# Side-chain chemistry at a minibinder interface with dihydrofolate reductase

A surface that mixes nonpolar and charged groups poses an awkward chemical problem: a binder must shield the first from water without burying the second unpaired. The site examined here, on the folate-reducing enzyme dihydrofolate reductase, was of this kind, with leucine, proline and phenylalanine side chains lying among polar and charged residues in helices and loops.

Target sequence: MNISLIAAMAIDQVIGMEKTMPWHLPGDLTWFKRNTLNKPVIMGRVTYESIGRPLPERVNIVLSSKPGVDDNVIWVSSVEEALAAAQNALAGNDDEEIIVIGGGKVYQQFLPLANKLYLTHVDAEVSGDTHFPIYEPDEWDSVFTEYHEADENNSHGYCFEILNKRI

Starting 64-residue minibinder: SVKELFEQGMRDALIGMPPNFESKEELRELIDYYYDNKDEVRKFFGSEHDDFLEEFVRKMEELL

Structure prediction before any mutation:
């Protein structure tokens, strides 16, 4: 089972929900869909509530210490339960990928287990108290970068990066 | 505003989440907004999304 994190972050690794961030980046939304579609996704309760509905065509797993609020997603109370649910959703294919989509506490819980990071570095200064966890650069290989300048349809410059955990 | 609702609906669609509109009146307002502001909306999302944008609006028309 391959464990990946996907996140968009401002300068200083500030993160938040798409609806609360001060940018317009249609390309990042397409990137998110492309890299999560048809894969199990793991998120915290706050992230789920911010999205407001299950993401279609992805098995939605919501990590919460409190009882679930609906029957539309898989509710789990631990990292171990989240991984078990994700493994079941993969139907026994160990080479398939699961995606952790946030927020900050859930990123912290899964980063030590992760094999891959999909990062969007947005050239925005944002005040916030939630950050993507610090990762050690010497533990990760940057295997893909793609820079996009700000333009008439993208409010800020941004860079896609894929990092693989070093063996 | 109608503009903000349209923009959020399109952003939701871009992540694969069909918009959840509250009424047929709201749908009609969003469709009218698009056709009244088509060039501006196309610029806002970028030409690479033109086909997706037309599909998004067509799906709203089908719900009326």

Every structure and every effect on binding described here came from computation rather than experiment. A script chose the edits, and each mutant was built from the running best and compared with it.

In the starting model, the binder's first helix laid R11, L14 and I15 against target L29. The following loop met the target around R53, while binder F44 and F45 in the second helix and H49 in the third covered the area around target H24 and P26.

## 1. R11K and N20M

Carrying R11K and N20M, the binder was predicted to interact with the target more weakly than the running best, here the starting design. In the first helix, lysine kept the contact with target L29 but lost arginine's salt bridge to target E18. In the loop, methionine lay against target R53 as asparagine had. Giving up an ion pair with nothing in return was a plausible cause, although the edits were not separated. Neither was kept.

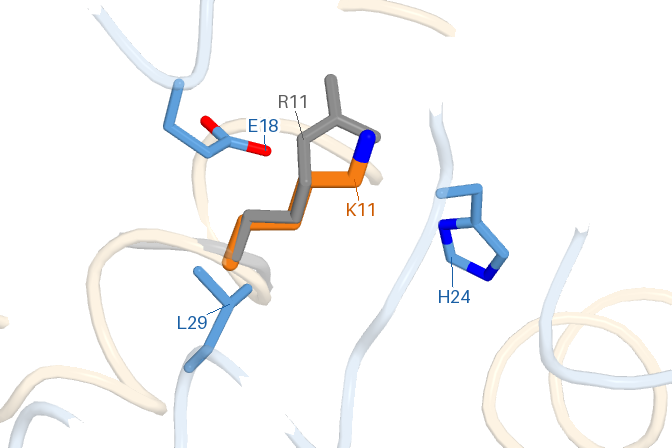
Edit R11K beside target E18, H24 and L29, with the old side chain in gray, the new one in orange and target residues in blue. Here and below, any dashes link polar atoms that lie close in one sampled model; the text follows the consensus of the predictions, so the two can differ.

## 2. L14P, K43Y and F45L

Judged against the running best, the L14P, K43Y and F45L mutant had a far looser predicted hold on the target. Binder L14 had rested on target P26 and L29, binder K43 had made a backbone hydrogen bond to target N153, and binder F45 had covered target H24 and P26. The mutant could not be placed reliably, leaving its contacts unknown. Proline lacks a backbone amide hydrogen and may have distorted the first helix. The edits were discarded.

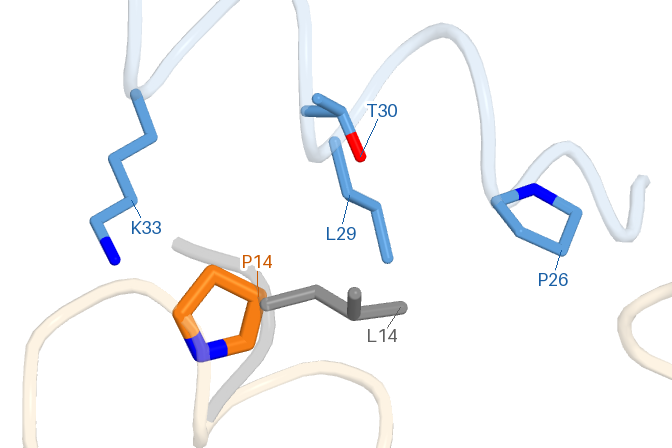
Edit L14P, with the mutant laid onto the earlier design's pose, near target P26, L29, T30 and K33.

## 3. D12S, F45N and H49L

For D12S, F45N and H49L, the prediction was greatly weakened binding relative to the running best. Binder D12, in the first helix, had only grazed target K19 and R53, whereas binder F45 and H49 had both met target P26. No dependable model of the complex emerged. Aromatic rings often sit favorably against proline, so removing these rings may have been costly. The starting design remained the running best.

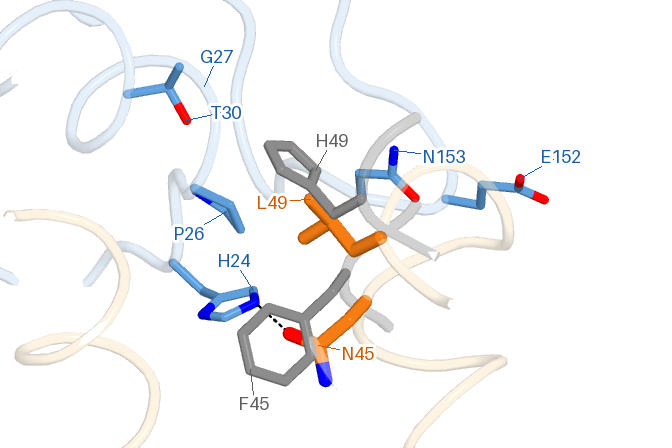
Edits F45N and H49L with target H24, P26, G27, T30, E152 and N153.

## 4. R11Y, I15M and H49Y

With R11Y, I15M and H49Y, the binder formed a stronger predicted interaction than the running best. Binder Y11 gave up the salt bridge to target E18 but stayed on target L29, and it both leaned against and hydrogen-bonded to target H24. Binder M15 preserved isoleucine's contacts with target L29 and F32 and its backbone hydrogen bond to target R58. Binder Y49 kept target P26 and reached target T30, which binder L14 now also touched.

Tyrosine offers a broad ring and a polar hydroxyl, a combination that probably suited this partly polar patch, but no single edit could be credited. All three were carried forward.

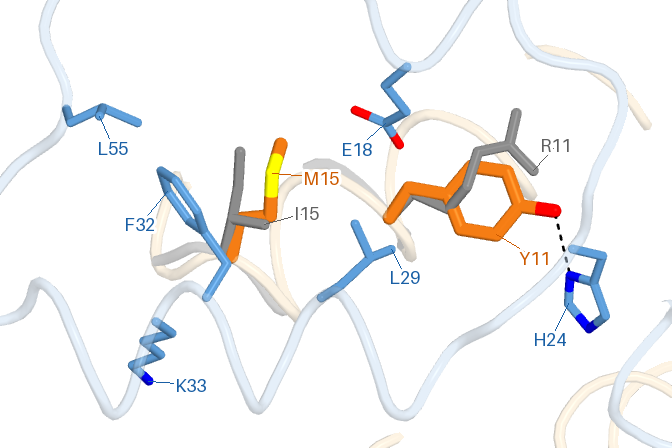
Edits I15M and R11Y among target E18, H24, L29, F32, K33 and L55.

## 5. G16R and K43R

The modelled hold of the G16R and K43R mutant was far looser than that of the new running best. Binder G16, in the loop, had lightly brushed target K33, P56 and R58, and binder K43 had made its backbone bond to target N153. The mutant's position was unresolved. Arginine at binder position 16 may have crowded the loop or denied it a conformation open to glycine, besides bringing positive charge near basic residues. Both edits were dropped.

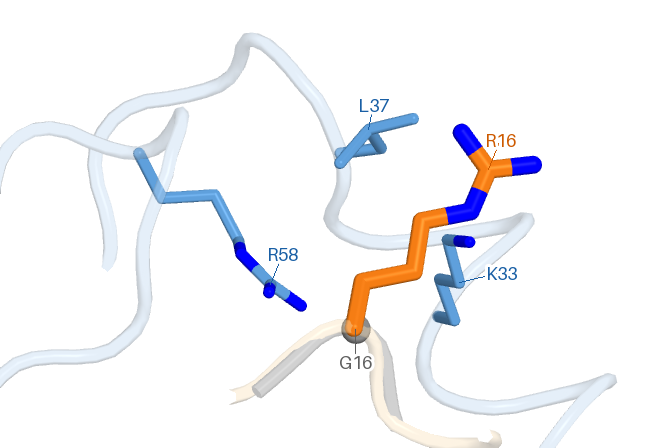
Edit G16R, with the mutant superimposed on the earlier design's pose, beside target K33, L37 and R58.

## 6. L14M, N20D and F44L

The edits L14M, N20D and F44L were predicted to weaken binding greatly relative to the running best. Binder L14 had nestled among target P26, L29 and T30, binder N20 had skimmed target R53, and binder F44 had lain against target H24 while making a backbone hydrogen bond to it. With no trustworthy new geometry, one could only infer that nonpolar character alone might not suffice at binder positions 14 and 44. None of the edits was retained.

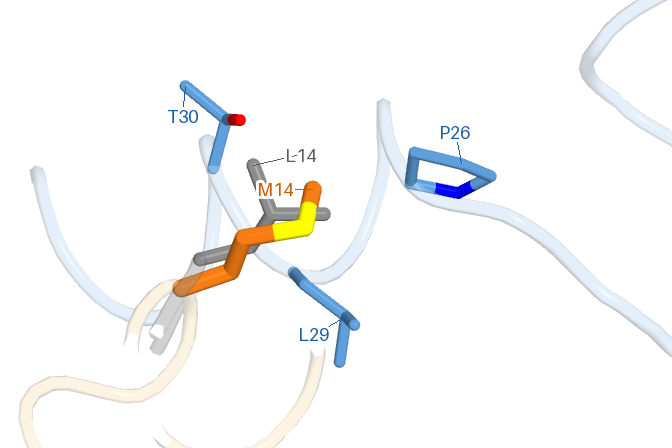
Edit L14M with target P26, L29 and T30.

## 7. Q8K and M10V

Carrying Q8K and M10V, the binder formed a predicted interaction that roughly matched that of the running best. Both positions lay in its first helix. Binder Q8 had made only a glancing contact with target E18, and lysine made no lasting one; neither methionine nor valine at position 10 engaged the target steadily. This was consistent with peripheral roles, and the running best was left unchanged.

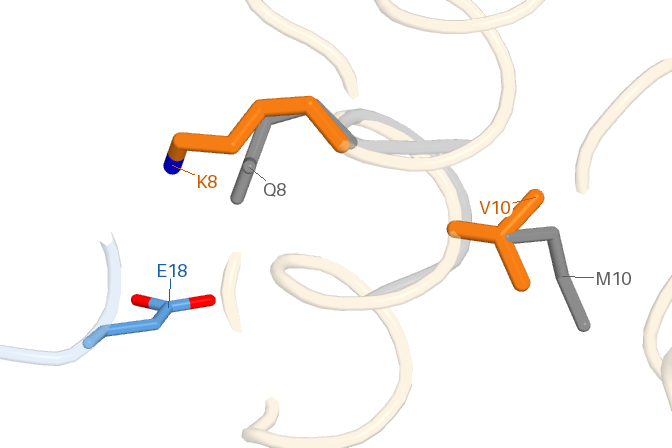
Edits Q8K and M10V, shown with target E18.

## 8. M17L and K59Q

Judged against the running best, the M17L and K59Q mutant had a firmer predicted hold. In the binder's loop, leucine kept methionine's contacts with target R53, L55 and P56 but no longer reached target I51. Binder position 59, in the third helix, had no stable target contact before or after. The contacts therefore did not explain the gain, although leucine, being less flexible, may lose less freedom on binding. Both edits entered the running best.

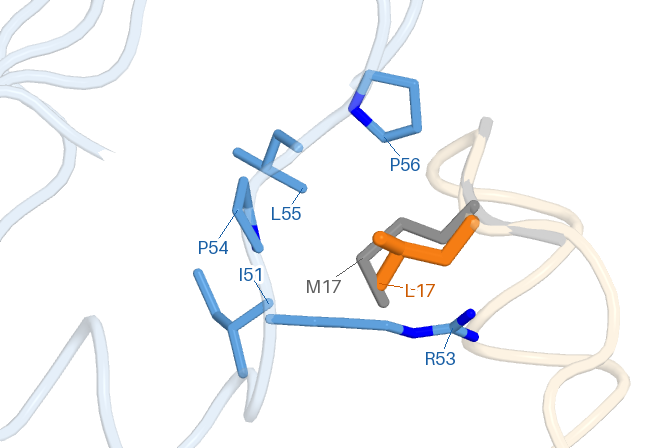
Edit M17L beside target I51, R53, P54, L55 and P56.

## 9. G16E, K43N and Y49L

For G16E, K43N and Y49L, computed binding was much weaker than for the running best. The edits replaced the binder's glycine near target K33, P56 and R58, its lysine at target N153, and its ring on target P26 and T30. No reliable arrangement was found. Mutants with either charge at binder position 16 had now fared poorly, suggesting a need for small size or backbone freedom, although both had also altered binder K43. The edits were set aside.

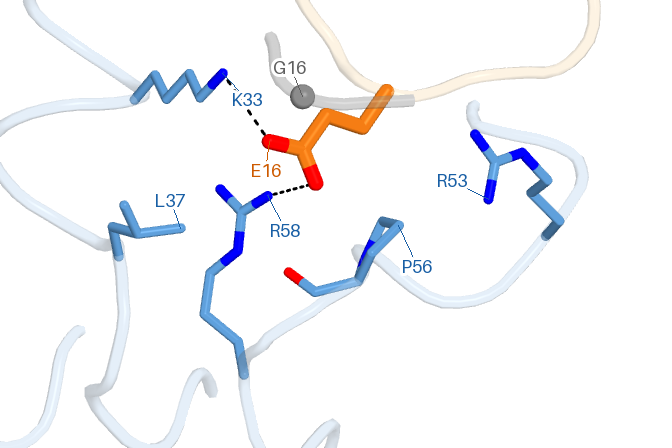
Edit G16E near target K33, L37, R53, P56 and R58.

## 10. Y11E and F45R

Bearing Y11E and F45R, the binder was expected to interact far more weakly than the running best. Binder Y11 and F45 had both contacted target H24, the former also meeting target L29 and the latter target P26. The new contacts could not be established. Charged groups are costly to strip of water and probably made poor substitutes for rings on this surface. The running best stood.

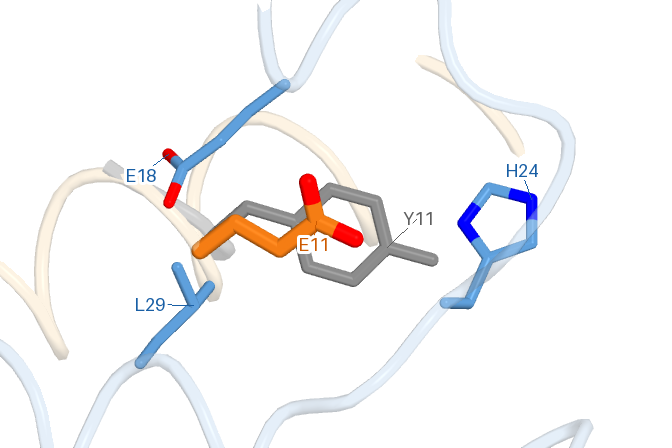
Edit Y11E with target E18, H24 and L29.

## 11. Y11K, N20P and Y49H

Against the running best, the Y11K, N20P and Y49H mutant's predicted hold was far looser. Binder K11 still touched target L29 but lost all of tyrosine's engagement with target H24. Binder H49 only brushed target P26 and T30, while binder P20 remained against target R53.

The loop contacts also shifted: binder G16 gained a backbone hydrogen bond to target R58, binder L17 exchanged target P56 for I51, and binder P18 picked up target P56. These additions apparently did not make up for the tyrosines, though the new proline could also have contributed to the decline. The mutant was not kept.

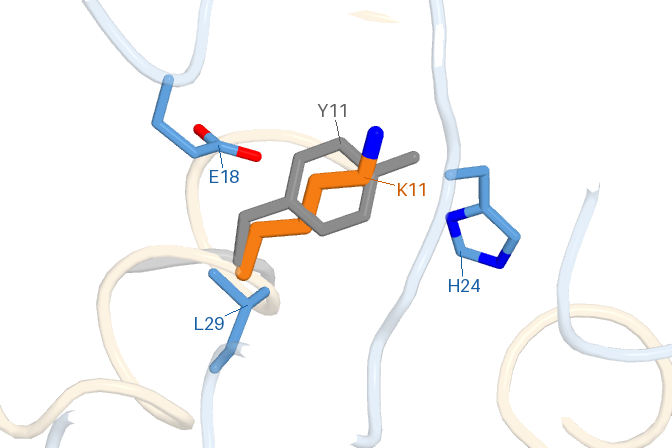
Edit Y11K alongside target E18, H24 and L29.

## 12. L14N, L17T and F44T

The prediction for L14N, L17T and F44T was a large loss of binding relative to the running best. Binder L14 had covered target P26, L29 and T30, binder L17 had met target R53, L55 and P56, and binder F44 had adjoined target H24. The mutant had no convincing placement. Each edit put a polar side chain where a larger nonpolar one had been, which probably reduced hydrophobic burial. None was carried forward.

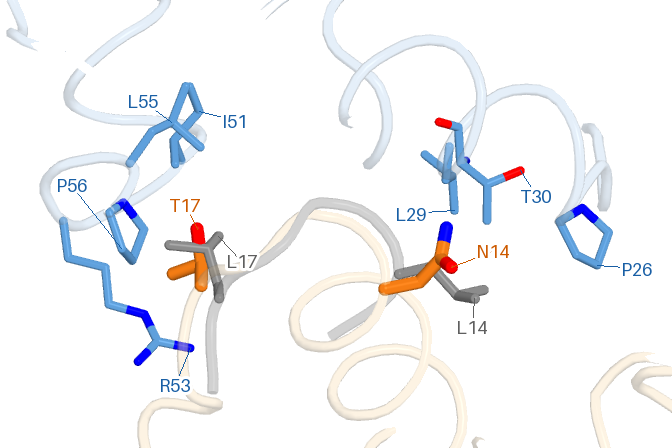
Edits L14N and L17T, with the mutant overlaid on the earlier design's pose, among target P26, L29, T30, I51, R53, L55 and P56.

## 13. L17I and F44M

Carrying L17I and F44M, the binder formed a far weaker predicted interaction than the running best. The model was too uncertain to show whether binder position 17 still met target R53, L55 and P56, or position 44 target H24. Isoleucine branches closer to the backbone than leucine and may have fitted the loop poorly. Alternatively, the ring of binder F44 may have mattered, since every mutant lacking it had fared badly. Both edits were rejected.

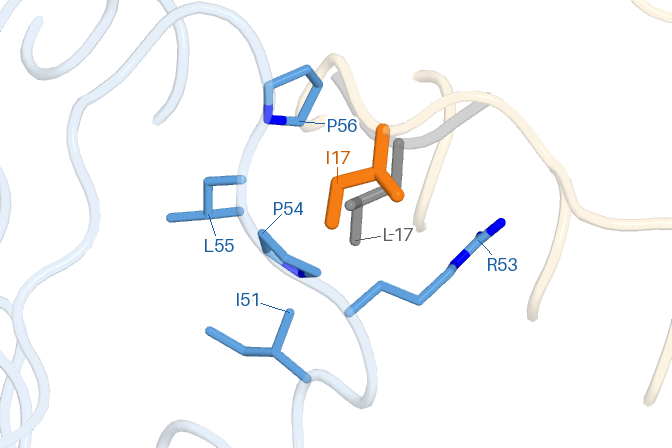
Edit L17I with target I51, R53, P54, L55 and P56.

## 14. N20D and F45Y

Compared with the running best, the N20D and F45Y mutant had a much looser computed hold. Binder D20 stayed against target R53 and added a salt bridge to it, and binder Y45 kept phenylalanine's contacts with target H24 and P26. Elsewhere, binder D12 formed a salt bridge with target K19, but binder Y11 lost its hydrogen bond and packing with target H24, settling against target E18 and K19.

The added hydroxyl may have disturbed the arrangement around target H24, although that edit was not isolated. The new salt bridges did not rescue the mutant, which was discarded.

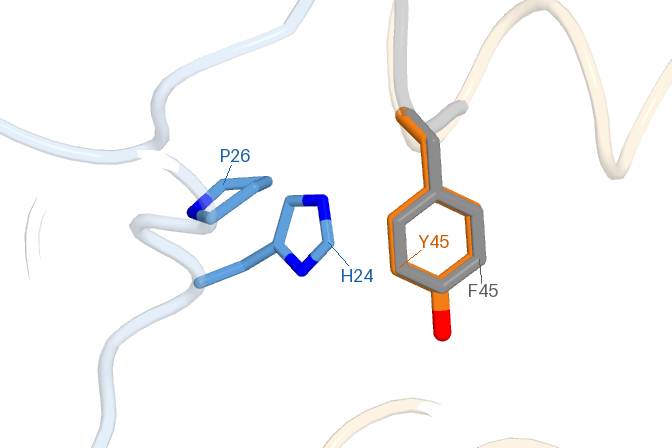
Edit F45Y beside target H24 and P26.

## 15. Q8K and F52D

For Q8K and F52D, predicted binding was essentially unchanged relative to the running best. Binder Q8 had touched target K19 in that design, and lysine again found no steady partner. Binder position 52, in the third helix, had no persistent target contact with either side chain. The glutamine contact thus seemed dispensable, but neither edit was adopted.

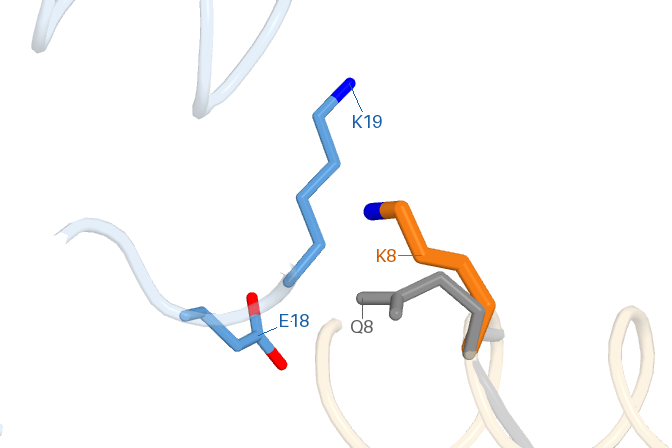
Edit Q8K with target E18 and K19.

## 16. E7I and L53I

With E7I and L53I, the binder's predicted interaction was stronger than that of the running best. Neither binder position 7, in the first helix, nor 53, in the third, contacted the target consistently before or after, so the contacts offered no explanation. An indirect effect on how the helices packed was possible but unproven. Both edits were kept.

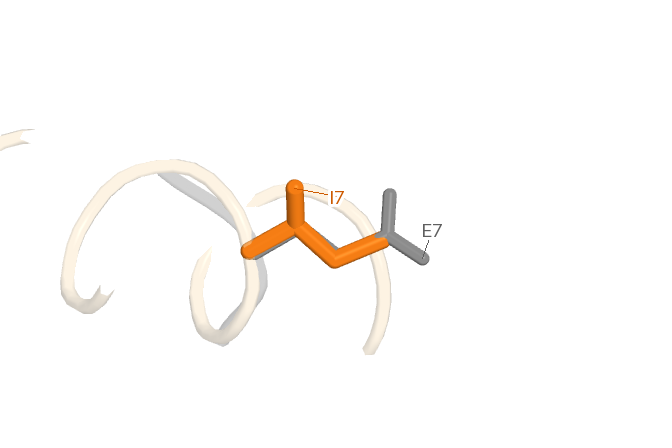
Edit E7I, with no target residue close enough to be drawn.

## The resulting design and the preferences of the site

The best design overall combined E7I, R11Y, I15M, M17L, H49Y, L53I and K59Q. Its predicted binding was far stronger than that of the starting design, and its interface was modelled with confidence.

Final sequence: SVKELFIQGMYDALMGLPPNFESKEELRELIDYYYDNKDEVRKFFGSEYDDFIEEFVRQMEELL

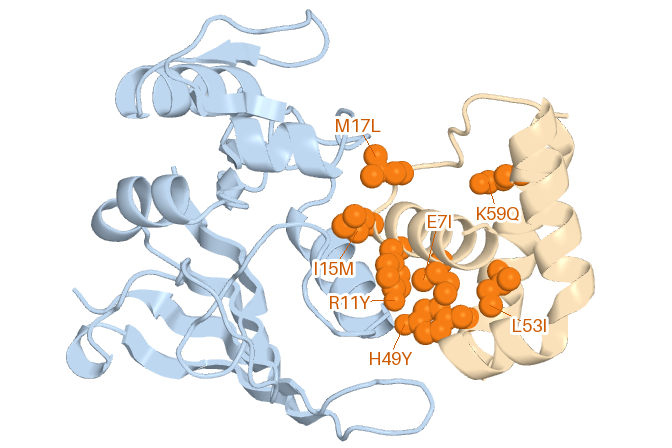
The whole final complex, with the target in pale blue, the binder in pale orange and side chains that differ from the start as orange spheres.

The predictions favored aromatic cover around target H24 and P26: tyrosine at binder position 11, hydrogen-bonded to the histidine, phenylalanines at 44 and 45, and tyrosine at 49. They favored nonpolar chains alongside, with binder L14 on target P26, L29 and T30, binder M15 on target L29 and F32, and binder L17 on target R53, L55 and P56. Backbone hydrogen bonds joined binder M15, P18 and K43 to target R58, R53 and N153, respectively. Target R53 also met binder N20 and formed a salt bridge with binder D12.

Because edits came in groups, preferences at single positions remained inferences. On that basis, the predictions favored keeping binder G16 and K43 and avoiding proline in the first helix. They disfavored charged or small polar replacements for the interface rings and leucines, and counselled caution over even conservative swaps at binder L14, L17, F44 and F45. Added salt bridges appeared to be no substitute for a close aromatic fit around target H24.